Nanobody design against a RelE/ParE family toxin

The target is a bacterial type II toxin-antitoxin system toxin of the RelE/ParE family: MLRWLDAALADLRAIKKYIAEENPDAARRVIASIRSETNILLNQSTIGRVGRIADTRELVMSQYPYIVAYRELNGEVQILAVVHTSRRWPEQLAKTKK

The starting binder is a nanobody, numbered sequentially along its chain: QVQLVESGGGLVQAGGSLRLSCAASGSTFSGLDLGWYRQAPGKERELVAAILYIYGATYYADSVKGRFTISRDNAKNTVYLQMNSLKPEDTAVYYCAAYDVKKDRPYWGQGTQVTVSS

Folding the sequences together gives this model.
């Protein structure tokens, strides 16, 4: 019904590790919040906005600055990635000096 | 620290093809968004194609869609740009870039010249 793909699980581990360097309890709370809020997709897979990547949707976290990218494939909601809202996209990098 | 080295540029007739390669050293490509950018004289640098580390999503500039293909080989730490049906307008220095999304850290290659003659 809902499955976290390996890349998305790796994203969660990286987020947890990054935050835990300063505050382990905050890291646990952020990860729990992301997992809990993402569960709405079990019942409302179309609630997320149309994603930047073709054939995907994005669920914006309400409590923390993260976006969950997902798709529905063969009746299964697949969590593809968890990214920070401040990430720069390829077009934005074109203007970065070398 | 990631160092990027481009190769495969050169002079080609309009309608021809080139394959650019970019090899990384000092770190692996896993976890990096990869891209090709170009800059013609007197113009701003522009995105040509990108391949994101997350499940391989690709993006192309409208001017190259259907003609150029980006791909990656993580085992070789190499990203490729296959350029077909080349036009004089594609003449530029082509730059490889890698972006560490988690650190917000871009890395750039030195550039390789592509010249398309009419």
């Amino acid at each position: 019904m809902l499955r976290w793909l390996d890349a998305a699980l790796a994203d969660l581990r990286a987020i947890k590790k990054y935050i835990a360097e300063e505050n382990p309890d905050a890291a646990r709370r952020v990860i729990a919040s992301i997992r809990s809020e993402t569960n709405i997709l079990l019942n409302q897979s179309t609630i997320g906005r149309v994603g930047r990547i073709a054939d995907t949707r994005e669920l914006v976290m309400s409590q923390y600055p993260y976006i969950v990218a997902y798709r529905e494939l063969n009746g299964e909601v697949q969590i593809l990635a968890v990214v920070h809202t401040s990430r720069r996209w390829p077009e934005q990098l074109a203007k970065t000096k070398k | 620290q990631v160092q990027l080295v481009e190769s495969g540029g050169g002079l080609v007739q309009a309608g021809g093809s080139l394959r650019l390669s970019c090899a990384a050293s000092g770190s692996t490509f896993s976890g990096l968004d990869l891209g090709w950018y170009r800059q013609a004289p007197g113009k701003e640098r522009e995105l040509v194609a990108a391949i994101l580390y997350i499940y391989g999503a690709t993006y192309y500039a409208d001017s190259v869609k259907g003609r150029f293909t980006i791909s990656r080989d993580n085992a070789k730490n190499t990203v490729y740009l296959q350029m077909n049906s080349l036009k004089p307008e594609d003449t530029a220095v082509y730059y490889c870039a890698a972006y560490d999304v988690k650190k917000d850290r871009p890395y750039w290659g030195q550039g390789t010249q592509v010249t398309v003659s009419s």

All structures and binding changes here are computed predictions, and none has been confirmed by measurement.

1. The binder's D33, in CDR1, forms a salt bridge with target R87. In CDR2, L52 rests against target I53, W89 and P90, and I54 against target A81. True or false: D33E+L52V+I54Q is predicted to cost some binding. True, predicted binding falls, and the starting design remains the parent sequence. The variant has no reliable pose. Shortening one hydrophobic side chain and making another polar may loosen CDR2, though the longer acid could also contribute.

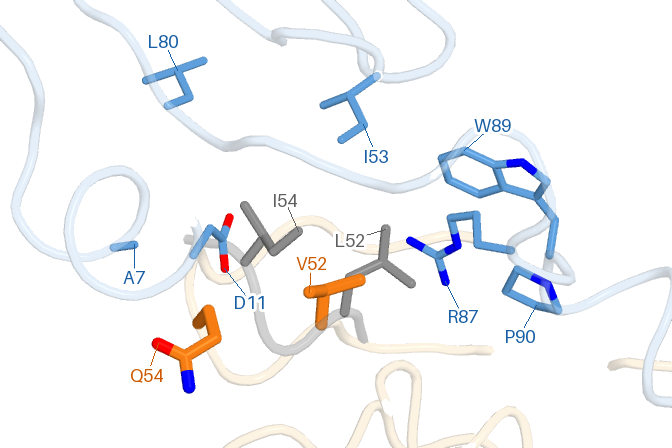
I54Q and L52V overlaid on the parent's pose near target I53, L80, W89 and P90, with old side chains gray, new ones orange and target residues blue. Throughout, dashed lines are the polar contacts of just the one model drawn; the description keeps to bonds found in a majority of the models.

2. Y55 in CDR2 lies against target I53 and L80, while P106 in CDR3 only grazes target R88 and T96. Is the binder predicted to bind better with Y55F+P106D? Yes, better, and this becomes the parent sequence. F55 contacts target R71 and L80, and D106 forms a salt bridge with target R88. The new charge pair and the less polar ring are both plausible sources of the gain.

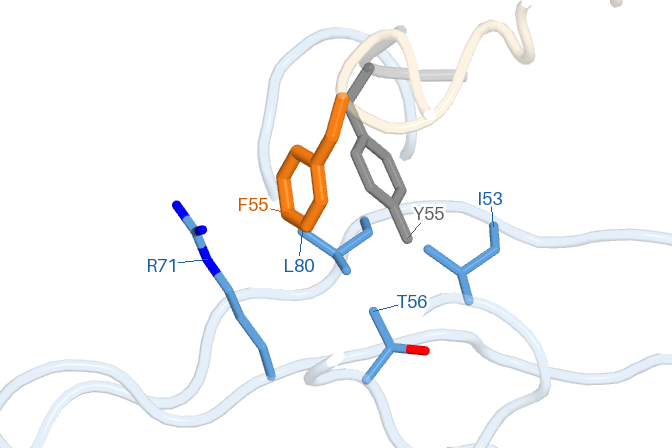
Y55F with target I53, T56, R71 and L80.

3. The binder's Y53, in CDR2, hydrogen-bonds to target D11 and also touches target A81; D106 pairs with target R88. Does Y53W+D106I retain, exceed or fall short of the parent sequence's predicted binding? It falls far short, and no dependable pose emerges. Tryptophan is bulkier and lacks the hydroxyl, and isoleucine cannot pair with arginine, so polar contacts are probably lost in both loops.

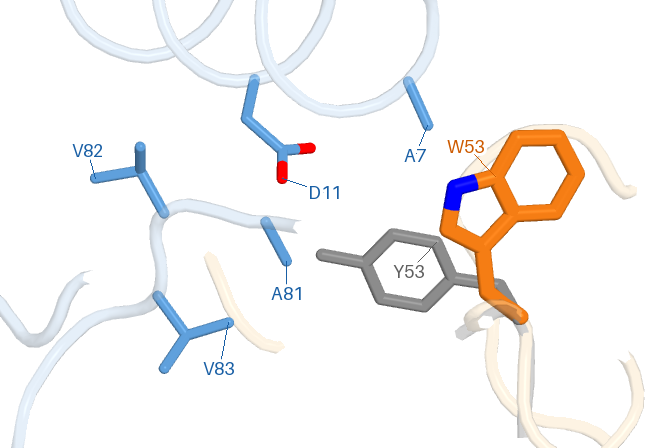
Y53W overlaid on the parent's pose near target D11, A81 and V83.

4. I54 touches target I53 and A81, F55 touches target R71 and L80, and D104 in CDR3 forms a salt bridge with target R88. Compare I54V+F55Y+D104Y with the parent sequence: which is expected to bind more tightly? The parent sequence. V54 keeps only target A81, and Y55 returns to target I53 and L80. Y104 trades the salt bridge for target H84, while D106 picks up target L93. These new contacts apparently do not make up for what is given up.

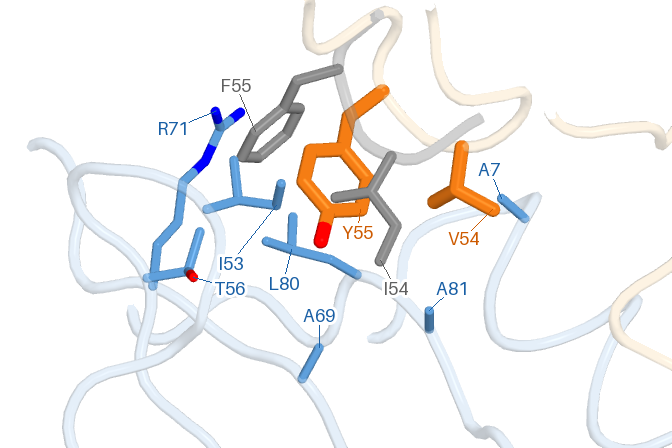
F55Y and I54V with target I53, R71, L80 and A81.

5. Y53 hydrogen-bonds to target D11, Y59 in CDR2 brushes target R52, I53 and W89, and D104 pairs with target R88. How should Y53W+Y59M+D104W rank against the parent sequence in predicted binding? Below it, with an uncertain pose. Tryptophan at 53 again accompanies a loss, perhaps because it fits poorly beside target D11, but the other swaps could matter too.

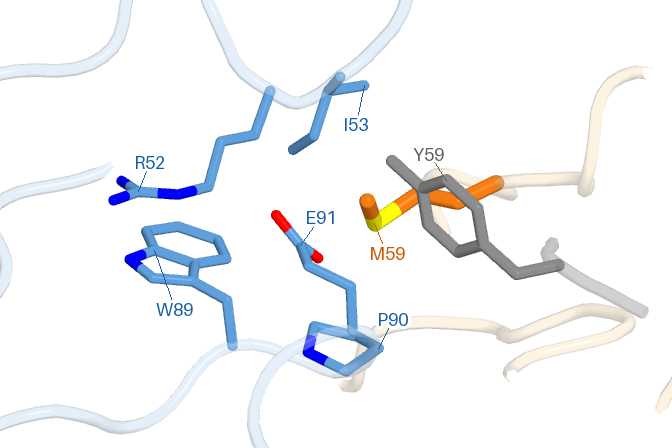
Y59M with target R52, I53, W89 and P90.

6. Y53 and the CDR3 residue K102 both engage target D11, by hydrogen bond and salt bridge respectively, and D104 pairs with target R88. True or false: Y53F+K102N+D104S is expected to weaken binding. True, and by a wide margin. The variant cannot be placed with confidence. Removing the hydroxyl and the positive charge together probably leaves target D11 without a good partner.

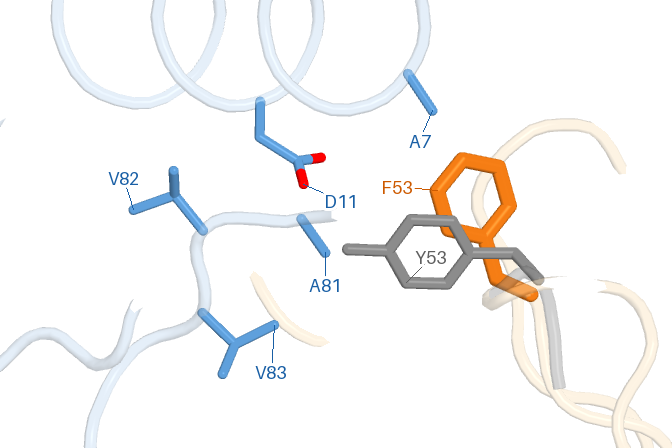
Y53F with target D11, A81 and V83.

7. In CDR3, Y99 lies against target R87, R88 and L93 and hydrogen-bonds to the R88 backbone, while V101 touches target V83 and R87. Does Y99I+V101P improve predicted binding? No, it is far worse, and no convincing pose is found. Isoleucine offers neither the ring nor the hydroxyl, and proline restricts the backbone and may bend the loop away.

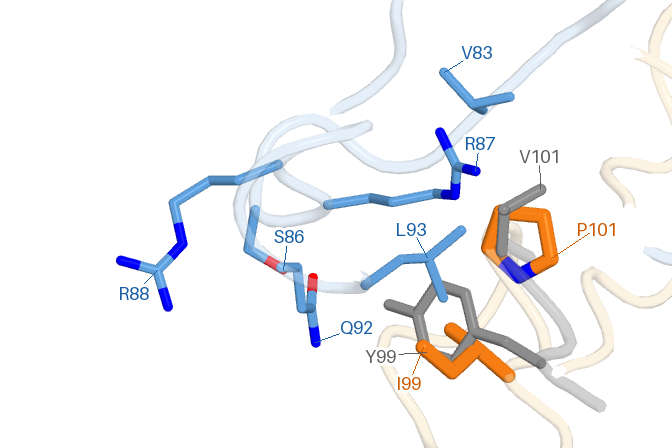
Y99I and V101P with target V83, R87, R88 and L93.

8. F55 sits on target R71 and L80, while Y99 and D104 engage the backbone and side chain of target R88. Does F55Y+Y99L+D104Y match, beat or trail the parent sequence in predicted binding? It trails badly and lacks a settled pose. F55Y and D104Y both appear in round 4, where the loss is smaller and a pose survives, so suspicion falls on Y99L.

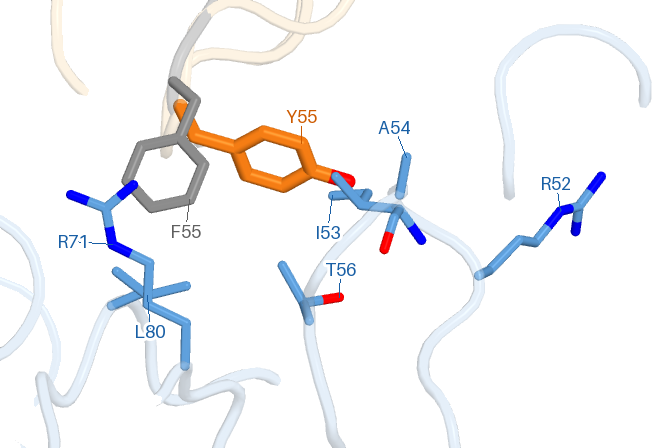
F55Y overlaid on the parent's pose near target I53, T56, R71 and L80.

9. I54 contacts target I53 and A81, Y59 skims target R52, I53 and W89, and D106 pairs with target R88. Which is modelled as the tighter binder, I54T+Y59F+D106N or the parent sequence? The parent sequence, by far. The variant's placement is unclear. Threonine brings a hydroxyl to a hydrophobic patch and asparagine removes the charge facing target R88; either could be costly.

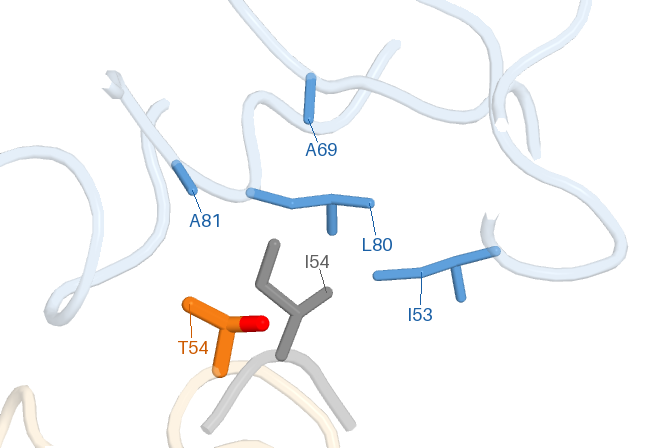
I54T overlaid on the parent's pose near target I53, A69, L80 and A81.

10. Y99 bonds to the backbone of target R88, V101 touches target V83 and R87, and K102 touches target A14 and pairs with target D11. Where does Y99E+V101P+K102F rank in predicted binding? Far below the parent sequence, with no trustworthy pose. Glutamate might seem suited to the nearby arginines, but it cannot supply tyrosine's flat surface. The proline and the lost lysine charge are also suspects.

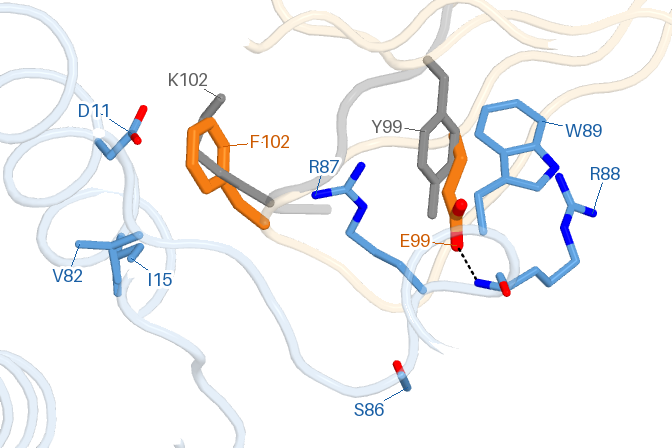
Y99E and K102F with target D11, I15, R87 and R88.

11. Y99 and D106 both hold target R88, one through its backbone and the other through its charge. True or false: Y99L+D106F is predicted to give up binding. True, a great deal, and the pose becomes uncertain. Neither new side chain can make those polar contacts, which suggests that hydrophobic bulk alone is not enough here.

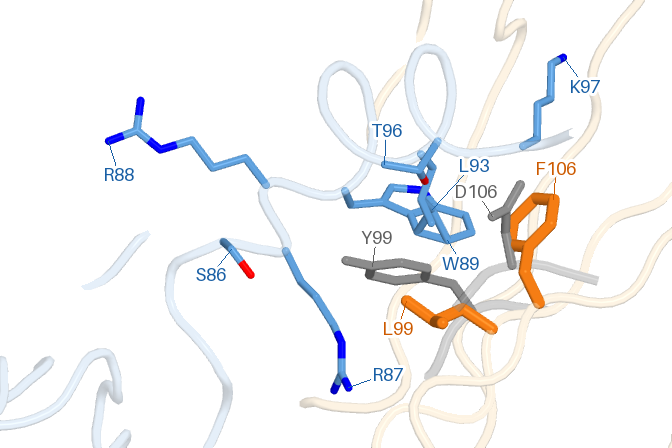
Y99L and D106F with target R87, R88, L93 and T96.

12. L52 nestles against target I53, W89 and P90, K102 pairs with target D11, and D106 with target R88. Is binding expected to improve with L52F+K102R+D106Y? No, it is much worse, and no reliable pose results. Arginine preserves the charge at 102, so crowding by F52 or loss of the acid at 106 seems the likelier cause.

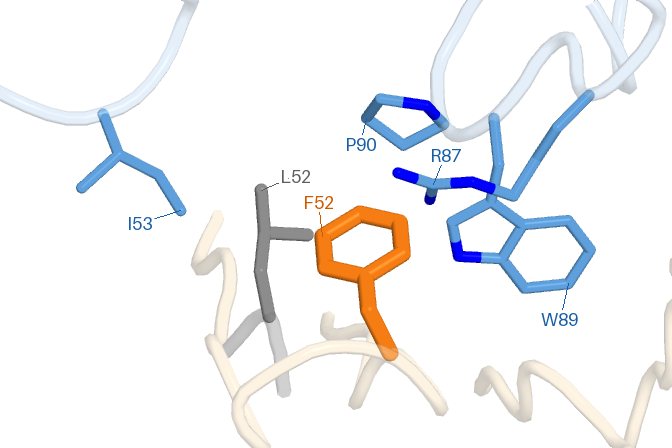
L52F with target I53, W89 and P90.

13. Y53 hydrogen-bonds to target D11, Y59 lightly touches target R52, I53 and W89, and D104 pairs with target R88. Does Y53R+Y59F+D104L retain, exceed or fall short of the parent sequence's predicted binding? It far exceeds it and becomes the new parent sequence. R53 forms a salt bridge with target D11, L104 settles against target H84, S86 and R87, and F59 grazes target R52 and P90. The charge pair and added packing probably both help, and D106 still serves target R88, which may make the acid at 104 dispensable.

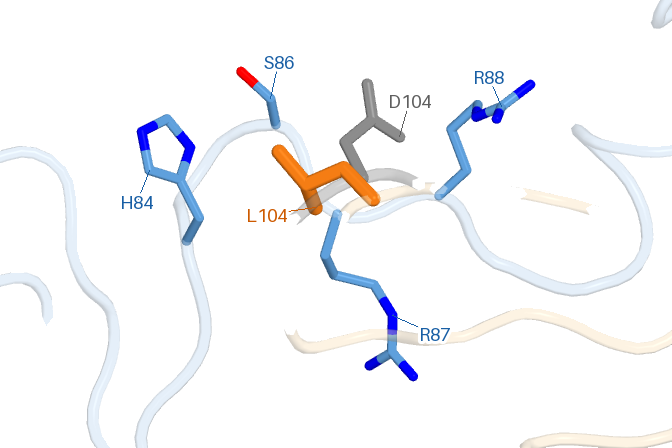
D104L with target H84, S86, R87 and R88.

14. R53 pairs with target D11, I54 touches target I53 and A81, and Y99 contacts target R88 and L93. Compare R53P+I54V+Y99L with the parent sequence: which has the stronger predicted binding? The parent sequence, by a long way. The variant finds no dependable pose. Proline removes the salt bridge and may distort CDR2, while the other swaps trim side chains that pack on the target.

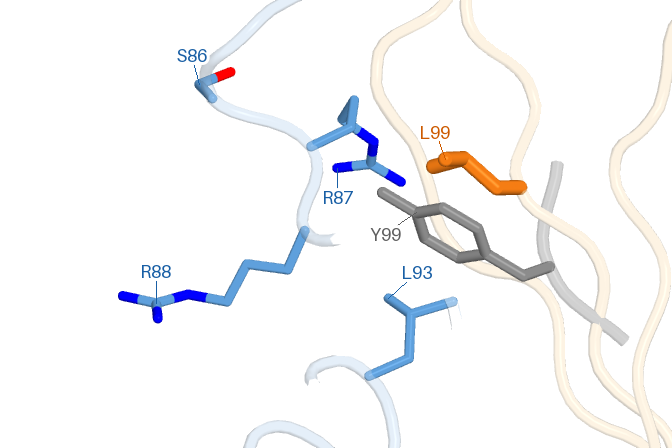
Y99L with target S86, R87, R88 and L93.

15. L104 lies along target H84, S86 and R87, and D106 pairs with target R88. How should L104Q+D106Y rank in predicted binding? Far below the parent sequence, with its pose in doubt. Glutamine may pack less well than leucine, and with no acid at either 104 or 106, target R88 likely goes unpaired.

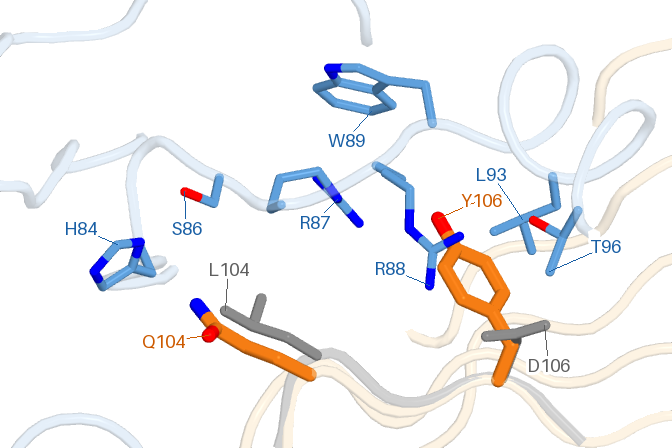
D106Y and L104Q overlaid on the parent's pose near target H84, R87, R88 and L93.

16. R53 forms a salt bridge with target D11, and L104 covers target H84, S86 and R87. True or false: R53Y+L104G is predicted to cost binding. True, the loss is large, and no clear pose remains. Tyrosine served at 53 in earlier parents but carries no charge, and glycine leaves no side chain at 104. The result suggests that at least one of R53 and L104 matters greatly.

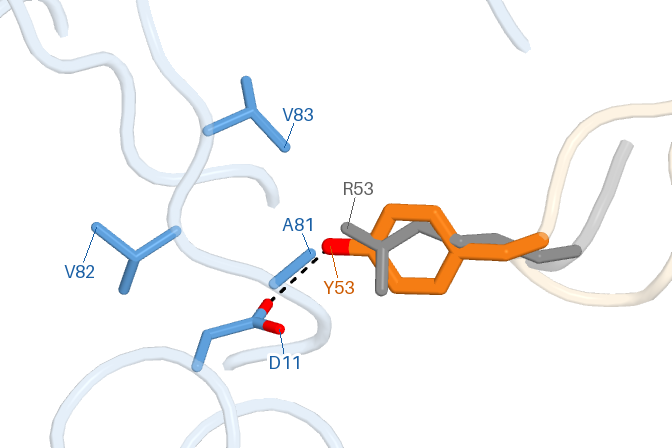
R53Y with target D11, A81 and V83.

17. L52 fits against target I53, W89 and P90, while F59 makes slight contact with target R52 and P90. Does L52F+F59Y give better predicted binding? No, far worse, and the variant cannot be placed reliably. Earlier parents hold a pose with Y59, whereas L52F also features in the loss of round 12, so the larger ring at 52 is probably too much for that space.

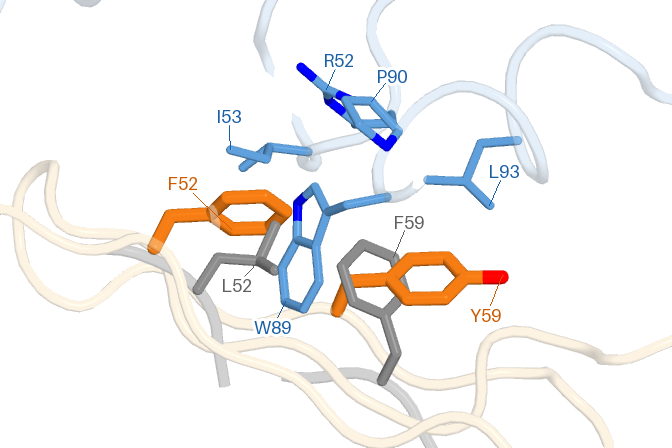
L52F and F59Y with target R52, I53, W89 and P90.

18. L34 in CDR1 and G56 in CDR2 make no lasting contact with the target, and K102 now touches only target A14. Does L34M+G56D+K102L match, beat or trail the parent sequence in predicted binding? It beats it and is carried forward. L102 contacts target D11, I15, Y66 and V83, F55 adds target T56, and V101 gains a backbone hydrogen bond with target H84, although D33 loses its salt bridge to target R87. With R53 serving target D11, position 102 seems free to favor hydrophobic packing. M34 and D56 still make no lasting contact, but could act indirectly.

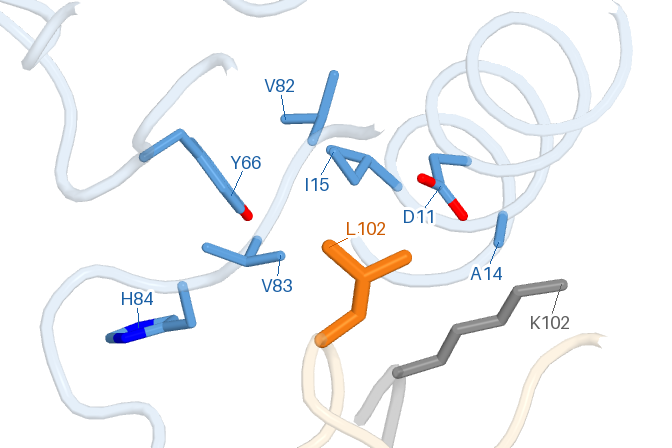
K102L with target D11, I15, Y66, V83 and H84.

The best design comes from round 18 and carries L34M+Y53R+Y55F+G56D+Y59F+K102L+D104L+P106D. Its modelled interface is confident, and its predicted binding is far better than the starting design's.

Its sequence is: QVQLVESGGGLVQAGGSLRLSCAASGSTFSGLDMGWYRQAPGKERELVAAILRIFDATFYADSVKGRFTISRDNAKNTVYLQMNSLKPEDTAVYYCAAYDVLKLRDYWGQGTQVTVSS

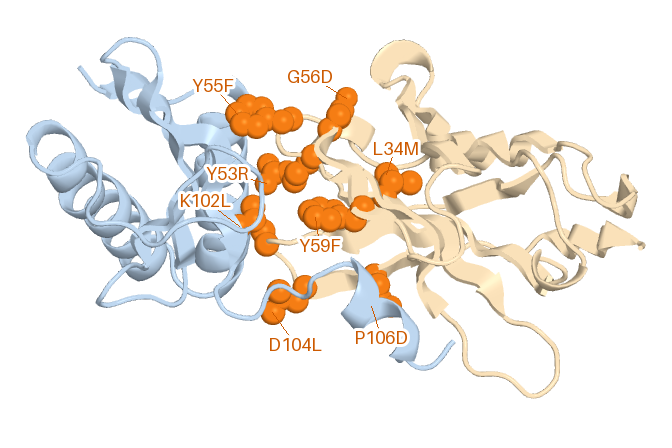
The final complex, with the target pale blue, the binder pale orange and side chains that differ from the start as orange spheres.

The predictions favor a binder that pairs the target's charges and packs closely around them, though no swap is tested alone. In CDR2, they favor arginine at 53 opposite target D11, leucine at 52 against target I53, W89 and P90, isoleucine at 54 over target A81, and phenylalanine at 55 by target R71 and L80.

In CDR3, they favor tyrosine at 99, which both packs and bonds to the backbone of target R88, and valine at 101 beside target V83 and H84. Leucine suits 102, near target I15 and Y66, once R53 is present, and it suits 104, along target H84, S86 and R87. Aspartate is favored at 106: every variant replacing it fares far worse, although its salt bridge is not among the final model's main contacts. The unchanged framework residues Y37, R45, L47 and W108 hold the target stretch from P90 to K98.

The predictions argue against replacing Y99, resizing L52, shrinking I54 or making it polar, placing proline at 53 or 101, and leaving target D11 or R88 without a polar partner.